How does a small helical protein hold on to a surface made mostly of loops? On this DUF192 domain-containing protein from Nitrosomonadaceae, the site mixes greasy side chains with charged and polar groups. Covering the former is usually favorable, but each polar group taken out of water needs a new partner in return.

The target sequence is: MLRSLSIAIFVLLLPAQACADTPAPPPVITLRILDHTLTAEIAHTPAAREKGLMHRSALEQNRGMLFIFPTVDIYGMWMLNTAIPLSVAFLDEQGIILNIANMAPFSTVPHYSAKPAKYALEMNLGWFTEKGITVGHQAHGLDQAPVAE

The starting design, a minibinder of 70 residues, is: MSEKELKRLFKKMKKNKKALAIFKRMLRRVGMSRDADGVANGNLTEEELDIYLQHFKEFLKIYGPEALDQ

Co-folded model of the target and the binder:
């Protein structure tokens, strides 16, 4: 009888511990390209860049992910474990779009920056085209980005 | 480009110290650091080779086949 009461008390504590399993919200940055504003989650650490948008089921409208690389170089993206259809824009140090690629869910087909990039911006598939955004347009607001680790 | 020609150029890339270093860096920049270490392995499975060839197509697009002659 005492062990059953102890189990019930322990079960009541588990809901509080389950609430502690909610991850802290990721840091975000607001960017603007042309007249279009977006909110990007920041991936500036090796772990955050590796995880990306993996295992996500959806991305809200005008939300994306900004990858911040530690050096300017040719970088690649692929859709390993990524269910959300995405477009990626690779950006130089000034936030100028170098190239845009459309990426199929779960595909291991690589998409590399056409030139040395500092950033990659992932949005829902077709977001750039829908907004009339193309190569040579600039993402503003990157002065607020943290330094890559 | 035929698969046969792509494989021939890939072997040529692996024999060029500078081109190989660039290709290994590309693999690290997509998060494939262990695969970059193994690119010179002579006993690749067909699946492993196919993955390398997908990335090597991008190498040729970005750097041109002339990178294999430097």
């Amino acid at each position: 009888m005492l062990r059953s009461l102890s189990i019930a008390i322990f079960v009541l504590l588990l809901p509080a511990q389950a609430c502690a399993d909610t991850p802290a919200p990721p840091p975000v940055i607001t960017l603007r390209i042309l007249d279009h504003t977006l909110t990007a989650e920041i991936a500036h650490t090796p772990a955050a860049r590796e995880k990306g948008l993996m295992h996500r089921s959806a991305l809200e409208q005008n939300r994306g992910m900004l990858f911040i690389f530690p050096t300017v170089d040719i970088y690649g993206m692929w859709m390993l474990n990524t269910a959300i259809p995405l477009s990626v824009a690779f950006l130089d140090e000034q936030g100028i779009i170098l190239n845009i690629a459309n990426m199929a869910p779960f595909s291991t087909v690589p998409h590399y920056s056409a030139k040395p990039a500092k950033y990659a911006l992932e949005m829902n598939l077709g977001w750039f085209t829908e907004k009339g955004i193309t190569v040579g347009h600039q993402a503003h607001g990157l002065d607020q980005a943290p330094v890559a680790e | 480009m035929s698969e046969k020609e792509l494989k021939r150029l890939f072997k040529k890339m692996k024999k060029n110290k500078k081109a190989l270093a660039i290709f290994k860096r590309m693999l690290r920049r997509v998060g494939m650091s262990r695969d970059a270490d193994g690119v010179a392995n002579g006993n690749l499975t067909e699946e492993e080779l196919d993955i390398y060839l997908q990335h090597f197509k991008e190498f040729l697009k970005i750097y041109g086949p002339e990178a294999l002659d430097q």

Every verdict on binding here comes from a prediction of the interface, so structures and outcomes alike are computed rather than measured. Each variant is made from the running best, the highest-ranked design up to that point, and is compared with it.

## Variant 1: E58K

Suppose someone claims that E58K makes a better binder than the starting design. Would you agree? The prediction disagrees: it binds worse. The mutation reverses a charge on the binder's helix 4. Neither design can be placed reliably on the target, so there are no contacts to explain the loss.

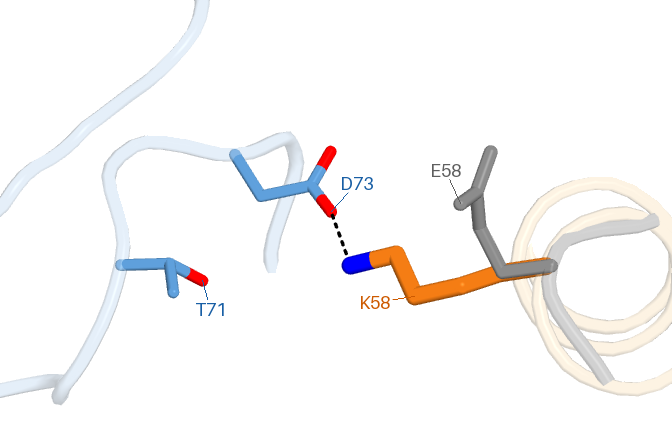
E58K is shown near target Thr71 and Asp73, with the old binder laid onto the new pose, the old side chain gray, the new one orange and target residues blue. Only one of the repeated predictions is pictured each time, with dashes for its possible hydrogen bonds; a bond that most other predictions lack is treated as absent in the text.

## Variant 2: H55Y

Does H55Y make the association with the target less stable? Yes, it is predicted to. A larger phenol ring replaces the imidazole of the binder's His55, also on helix 4. With the binding geometry uncertain before and after, the cause stays open, and histidine is kept.

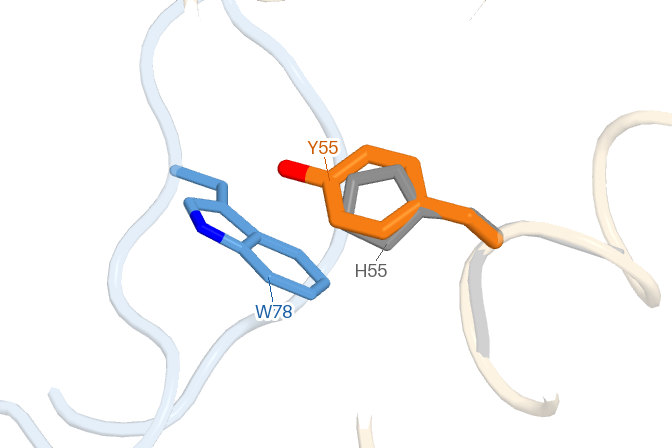
H55Y is shown near target Trp78, with the old binder laid onto the new pose.

## Variant 3: R29M and I62H

Is the variant carrying R29M and I62H worse at binding than the running best? Yes, it is computed to be worse. The binder loses a positive charge on helix 2 and trades a hydrophobic side chain for a polar ring on helix 4. There is still no dependable pose, and the two effects cannot be separated.

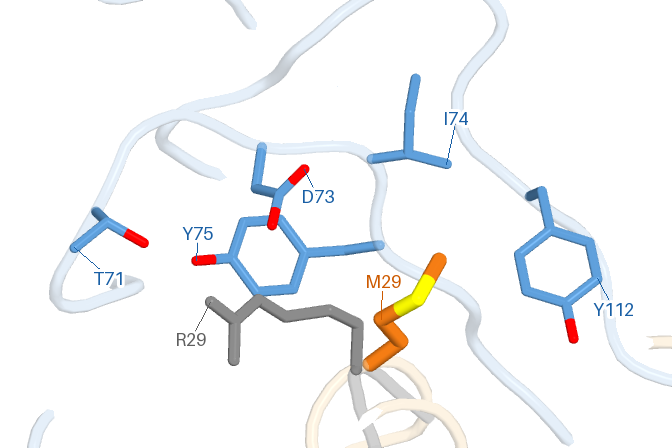
R29M is shown with target Thr71, Asp73, Ile74, Tyr75 and Tyr112.

## Variant 4: E58Q

Is it true that, with E58Q, the binder no longer binds as well as the running best? It is: predicted binding weakens. Glutamine keeps roughly the shape of this helix 4 glutamate but drops its charge. The placement remains too uncertain to read contacts from, and the starting design stays the running best.

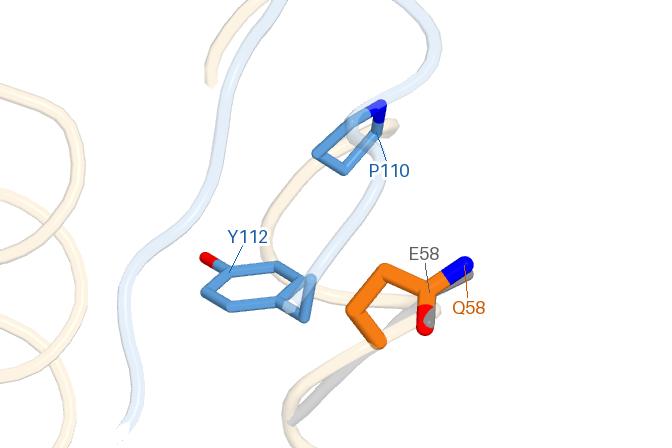
E58Q is shown near target Pro110 and Tyr112, with the old binder laid onto the new pose.

## Variant 5: R29N

Would you agree that the R29N variant is a better binder than the running best? The prediction agrees, and by a wide margin.

With arginine at this helix 2 position, the binder has no settled place on the target. With asparagine it has one. Binder Asn29 hydrogen bonds to the target's Asp73 and to the backbone of Ile74, rests against Tyr75, and forms a backbone-to-backbone hydrogen bond with Gly76. A short amide can both donate and accept hydrogen bonds, and it probably satisfies this target loop while letting the two backbones draw close. R29N is carried forward.

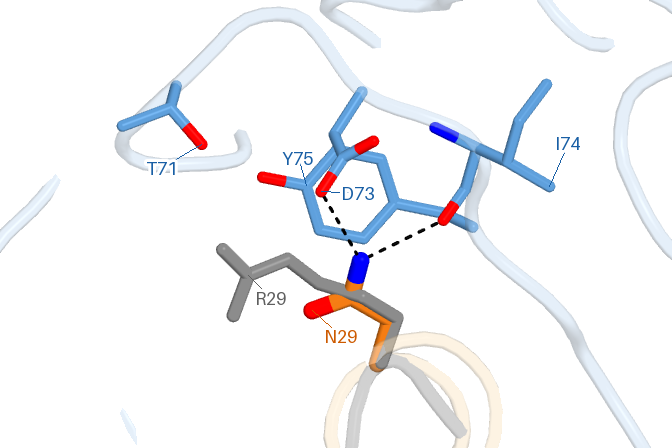
R29N is shown with target Thr71, Asp73, Ile74 and Tyr75.

## Variant 6: R34P

Does R34P destabilize the complex? No, its predicted stability is about the same. Proline removes a charge and restricts the backbone in the binder's loop after helix 2, but neither residue makes lasting contact with the target in this comparison. The running best keeps Arg34.

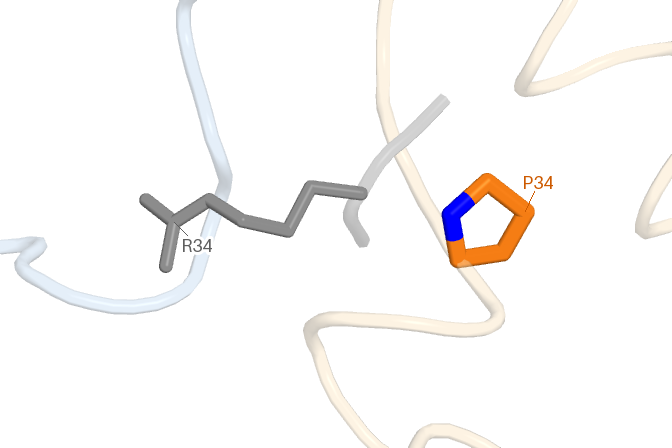
R34P is shown with the old binder laid onto the new pose and no target residue close enough to draw.

## Variant 7: S33G

Is the S33G variant worse at binding than the running best? No, the two are predicted to be comparable. Glycine removes a small polar side chain and gives the same binder loop more freedom. Neither it nor serine steadily engages the target, and the running best is unchanged.

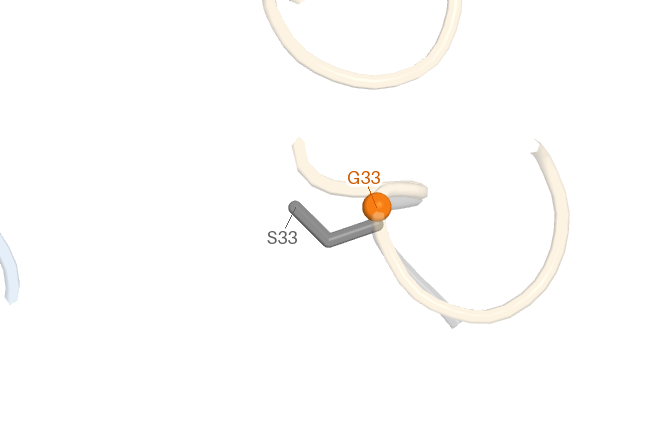
S33G is shown with no target residue near enough to draw.

## Variant 8: L27K and E58R

With L27K and E58R, the binder no longer matches the running best: true or false? True, it is predicted to bind far less well. Beforehand, binder Leu27 on helix 2 grazes the target's Tyr112, and binder Glu58 lies against that same residue. Afterward, the binder cannot be placed with confidence. Two new positive charges may suit this region poorly, but neither mutation can be blamed alone.

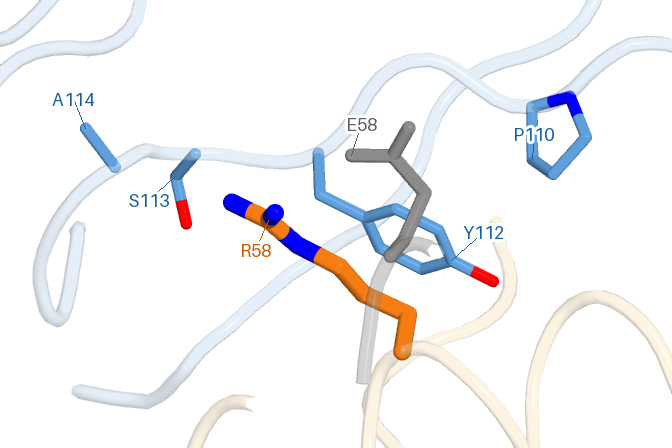
E58R is shown with target Pro110, Tyr112, Ser113 and Ala114.

## Variant 9: N29Y

Would you accept the claim that N29Y improves on the running best? The prediction rejects it: binding is far worse. Binder Asn29 engages the target loop from Asp73 to Gly76, whereas tyrosine leaves no reliable pose. Tyrosine can hydrogen bond too, but its hydroxyl sits beyond a bulky ring, probably too far out to stand in for the amide.

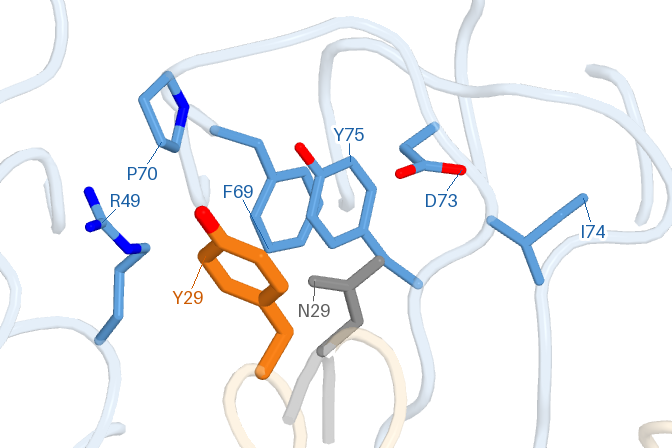
N29Y is shown with target Arg49, Phe69, Asp73, Ile74 and Tyr75.

## Variant 10: I62W

Does I62W make the association less stable? Yes, the modelled association is weaker. Binder Ile62, on helix 4, nestles against the target's Ile74 and Tyr112. Tryptophan keeps Ile74 and reaches target Ala114, Lys115 and Pro116, but gives up Tyr112, as does binder Val30. The wider reach apparently does not repay what is lost at that tyrosine, so Ile62 stays.

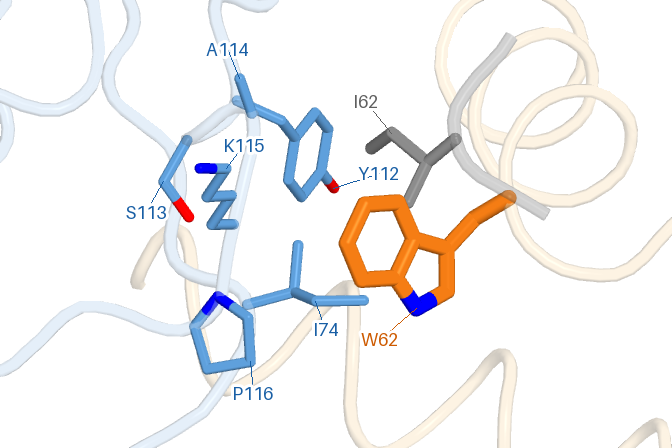
I62W is shown with target Ile74 and the stretch from Tyr112 to Pro116.

## Variant 11: G31P and S33G

Is the variant with G31P and S33G a poorer binder than the running best? No, it is predicted to be better.

Neither of these binder loop positions holds a steady contact beforehand. Now Pro31 sits against the target's Arg49 and Met77 and makes a backbone hydrogen bond to Trp78, which Gly33 just brushes. Between them, binder Met32 moves from target Trp78 to Glu50 and Leu80.

Since S33G alone makes little difference, proline is the likelier source of the gain, though the two may cooperate. Its ring offers nonpolar surface and may hold the loop in a shape suited to binding. Both mutations are carried forward.

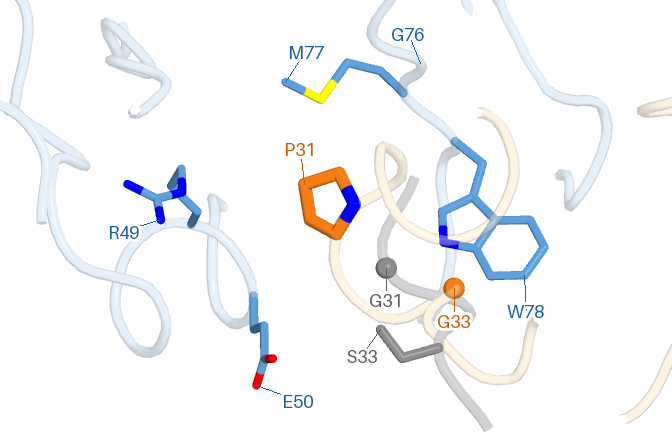
G31P and S33G are shown with target Arg49, Glu50, Gly76, Met77 and Trp78.

## Variant 12: R25K and L27F

Is it true that R25K and L27F together leave the binder behind the running best? Yes, predicted binding falls sharply. On the binder's helix 2, Lys25 keeps arginine's salt bridge to target Asp73, and Phe27, like leucine, only skims target Tyr112. Binder Gln54 even gains a hydrogen bond to the backbone of target Val109. These contacts do not explain the drop, and either mutation or both could cause it.

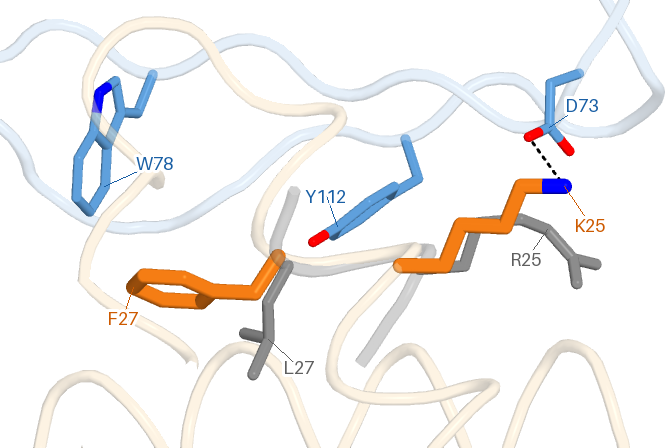
R25K and L27F are shown with target Asp73, Trp78 and Tyr112.

## Variant 13: E58I

The E58I variant binds better than the running best: do you agree? The prediction says otherwise, ranking it worse. Isoleucine keeps glutamate's contact with target Tyr112 and adds Pro110, but one helical turn away, binder Ile62 loses touch with target Ile74. That lost packing, or the missing negative charge, may outweigh the added hydrophobic contact.

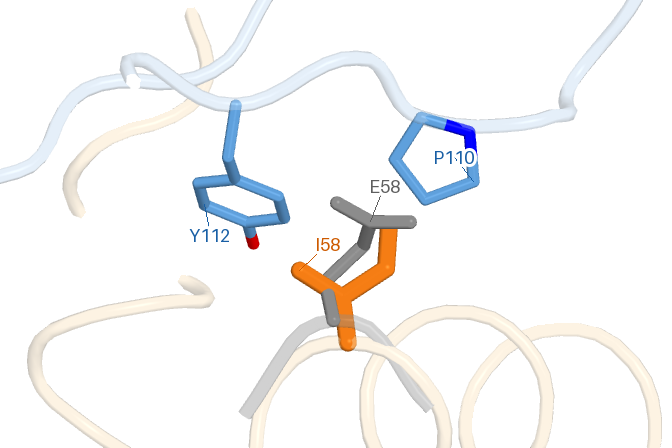
E58I is shown with target Pro110 and Tyr112.

## Variant 14: P31I

Does P31I loosen the association with the target? Yes, the computed loss is large. In the binder's loop, isoleucine retains contact with target Arg49 and Met77 and adds Phe67 and Phe69, while binder Met32 and Arg34 come to rest on target Trp78. However, the backbone hydrogen bond to Trp78 gives way to one with target Gly76, and binder Val30 stops touching Gly76. The loop shape that proline sets seems to matter more than extra hydrophobic contact.

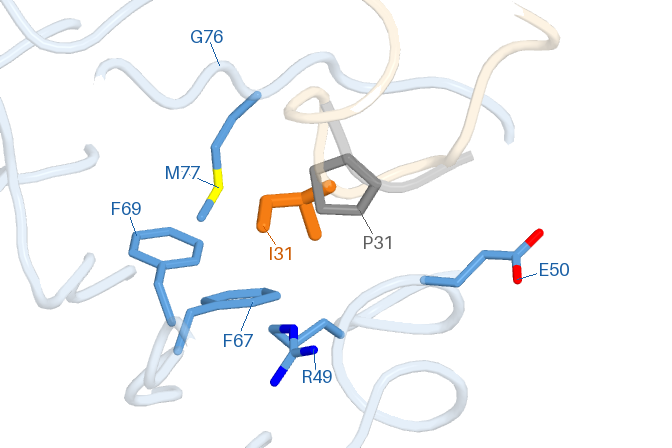
P31I is shown with target Arg49, Phe67, Phe69, Gly76 and Met77.

## Variant 15: I51E

Is the I51E variant worse at binding than the running best? No, its predicted binding is better. Neither isoleucine nor glutamate at this position on the binder's helix 4 keeps in contact with the target. Elsewhere, though, binder Arg34 and His55 both gain contact with target Trp78. The effect thus appears indirect, perhaps a change in how helix and loop settle together, although the contacts do not show how. I51E is carried forward.

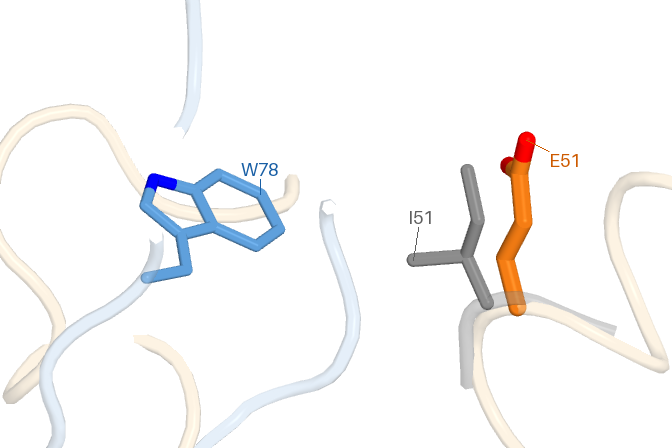
I51E is shown with target Trp78.

## Variant 16: N29F

With N29F, the binder no longer binds as well as the running best: true or false? True, it is expected to bind far less well. The hydrogen bonds from binder Asn29 to target Asp73, Ile74 and Gly76 give way to an uncertain pose. Phenylalanine cannot replace the amide's bonds, and its result, like tyrosine's, suggests that this spot needs something both compact and polar.

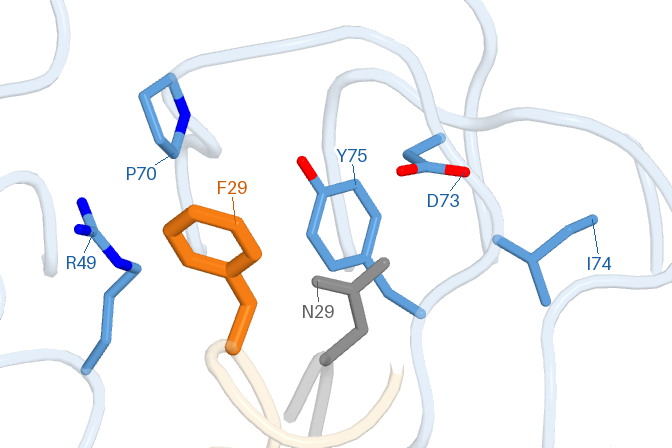
N29F is shown with target Arg49, Pro70, Asp73, Ile74 and Tyr75.

## Variant 17: Y63T

Does Y63T make the complex less stable? Yes, much less stable in the prediction. Binder Tyr63, on helix 4, has only a glancing contact with target Ile74, and threonine has no steady one. Yet the binder shifts on the target, and its His55 loses target Trp78. The large ring may support the binder's own structure in a way that a small, branched side chain cannot.

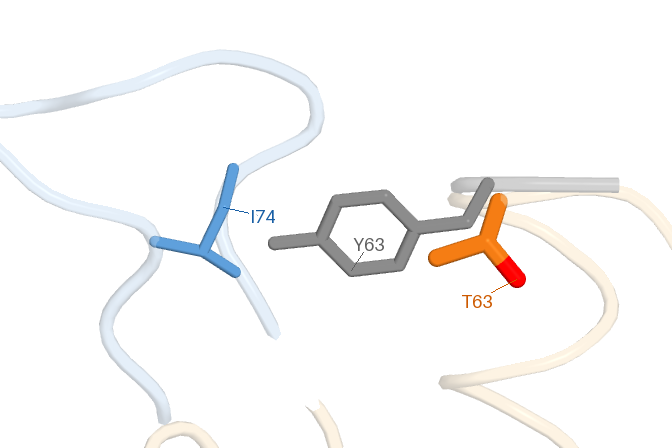
Y63T is shown with target Ile74.

## Variant 18: E58Q

Is it true that E58Q, made in the present running best, weakens binding? It is, and the predicted loss is large. Glutamine lies against target Tyr112 as glutamate does, but binder His55 parts from target Trp78. Because the two side chains are so alike in shape, the charge probably matters, although no salt bridge from binder Glu58 to the target appears.

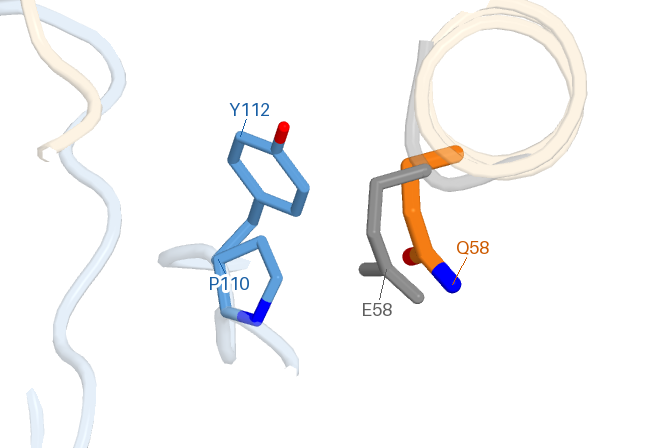
E58Q is shown with target Pro110 and Tyr112.

## Variant 19: G33Q and E58Q

Is the variant combining G33Q and E58Q worse at binding than the running best? Yes, it is predicted to be far worse. Before the change, Gly33 in the binder's loop lightly touches target Trp78, and Glu58 leans on target Tyr112. With two glutamines, no trustworthy pose emerges. E58Q alone already costs a great deal, so this says little about G33Q itself.

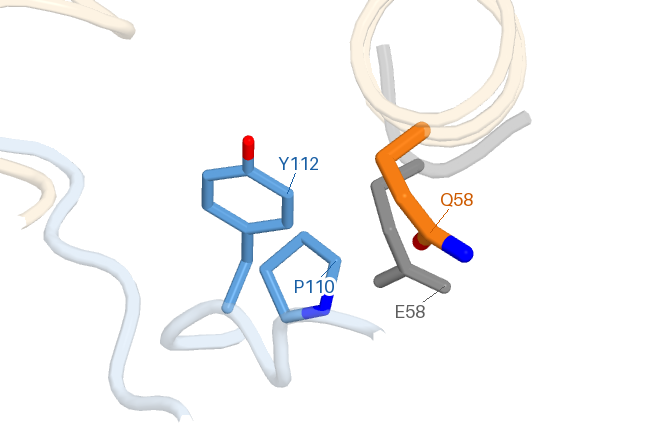
E58Q in the double mutant is shown with target Pro110 and Tyr112.

## What this target wants from a binder

The best design overall is variant 15, which carries R29N, G31P, S33G and I51E. It is predicted to bind far better than the start, with a confidently modelled interface.

Its sequence is: MSEKELKRLFKKMKKNKKALAIFKRMLRNVPMGRDADGVANGNLTEEELDEYLQHFKEFLKIYGPEALDQ

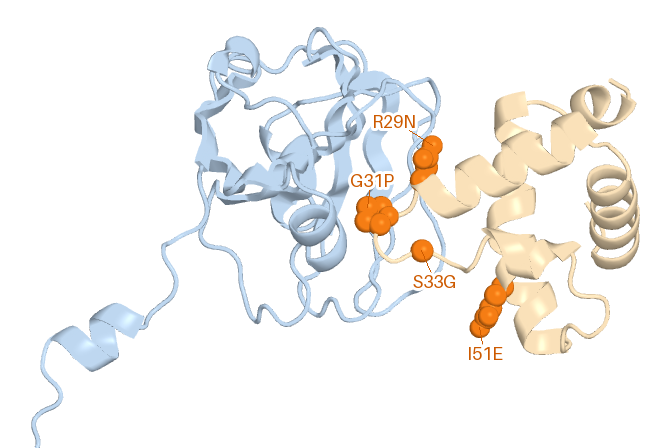
The whole final complex is shown with the target pale blue, the binder pale orange and the side chains that differ from the start as orange spheres.

The predictions favor a close fit along the target loop from Asp73 to Trp78. Binder Asn29 supplies a short amide for hydrogen bonding, Arg25 forms a salt bridge with target Asp73, and Val30, Pro31 and Met32 provide nonpolar surface. Proline is preferred at binder position 31 even over a residue that reaches more of the target.

They also favor packing around the target's Tyr112, which is met by binder Met26, Val30, His55, Glu58 and Ile62. His55 hydrogen bonds to it and also touches target Trp78 and Pro110. On the binder's helix 4, the preferred side chains are a medium-sized hydrophobic one at 62, glutamate at 51 and 58, and tyrosine at 63, even though positions 51 and 63 have little or no direct contact.

In the binder, the predictions argue against arginine or an aromatic ring at 29, tryptophan at 62, threonine at 63, and the pairing of R25K with L27F. They also argue against giving up the negative charge at 58, since every variant that does so is predicted to bind more weakly.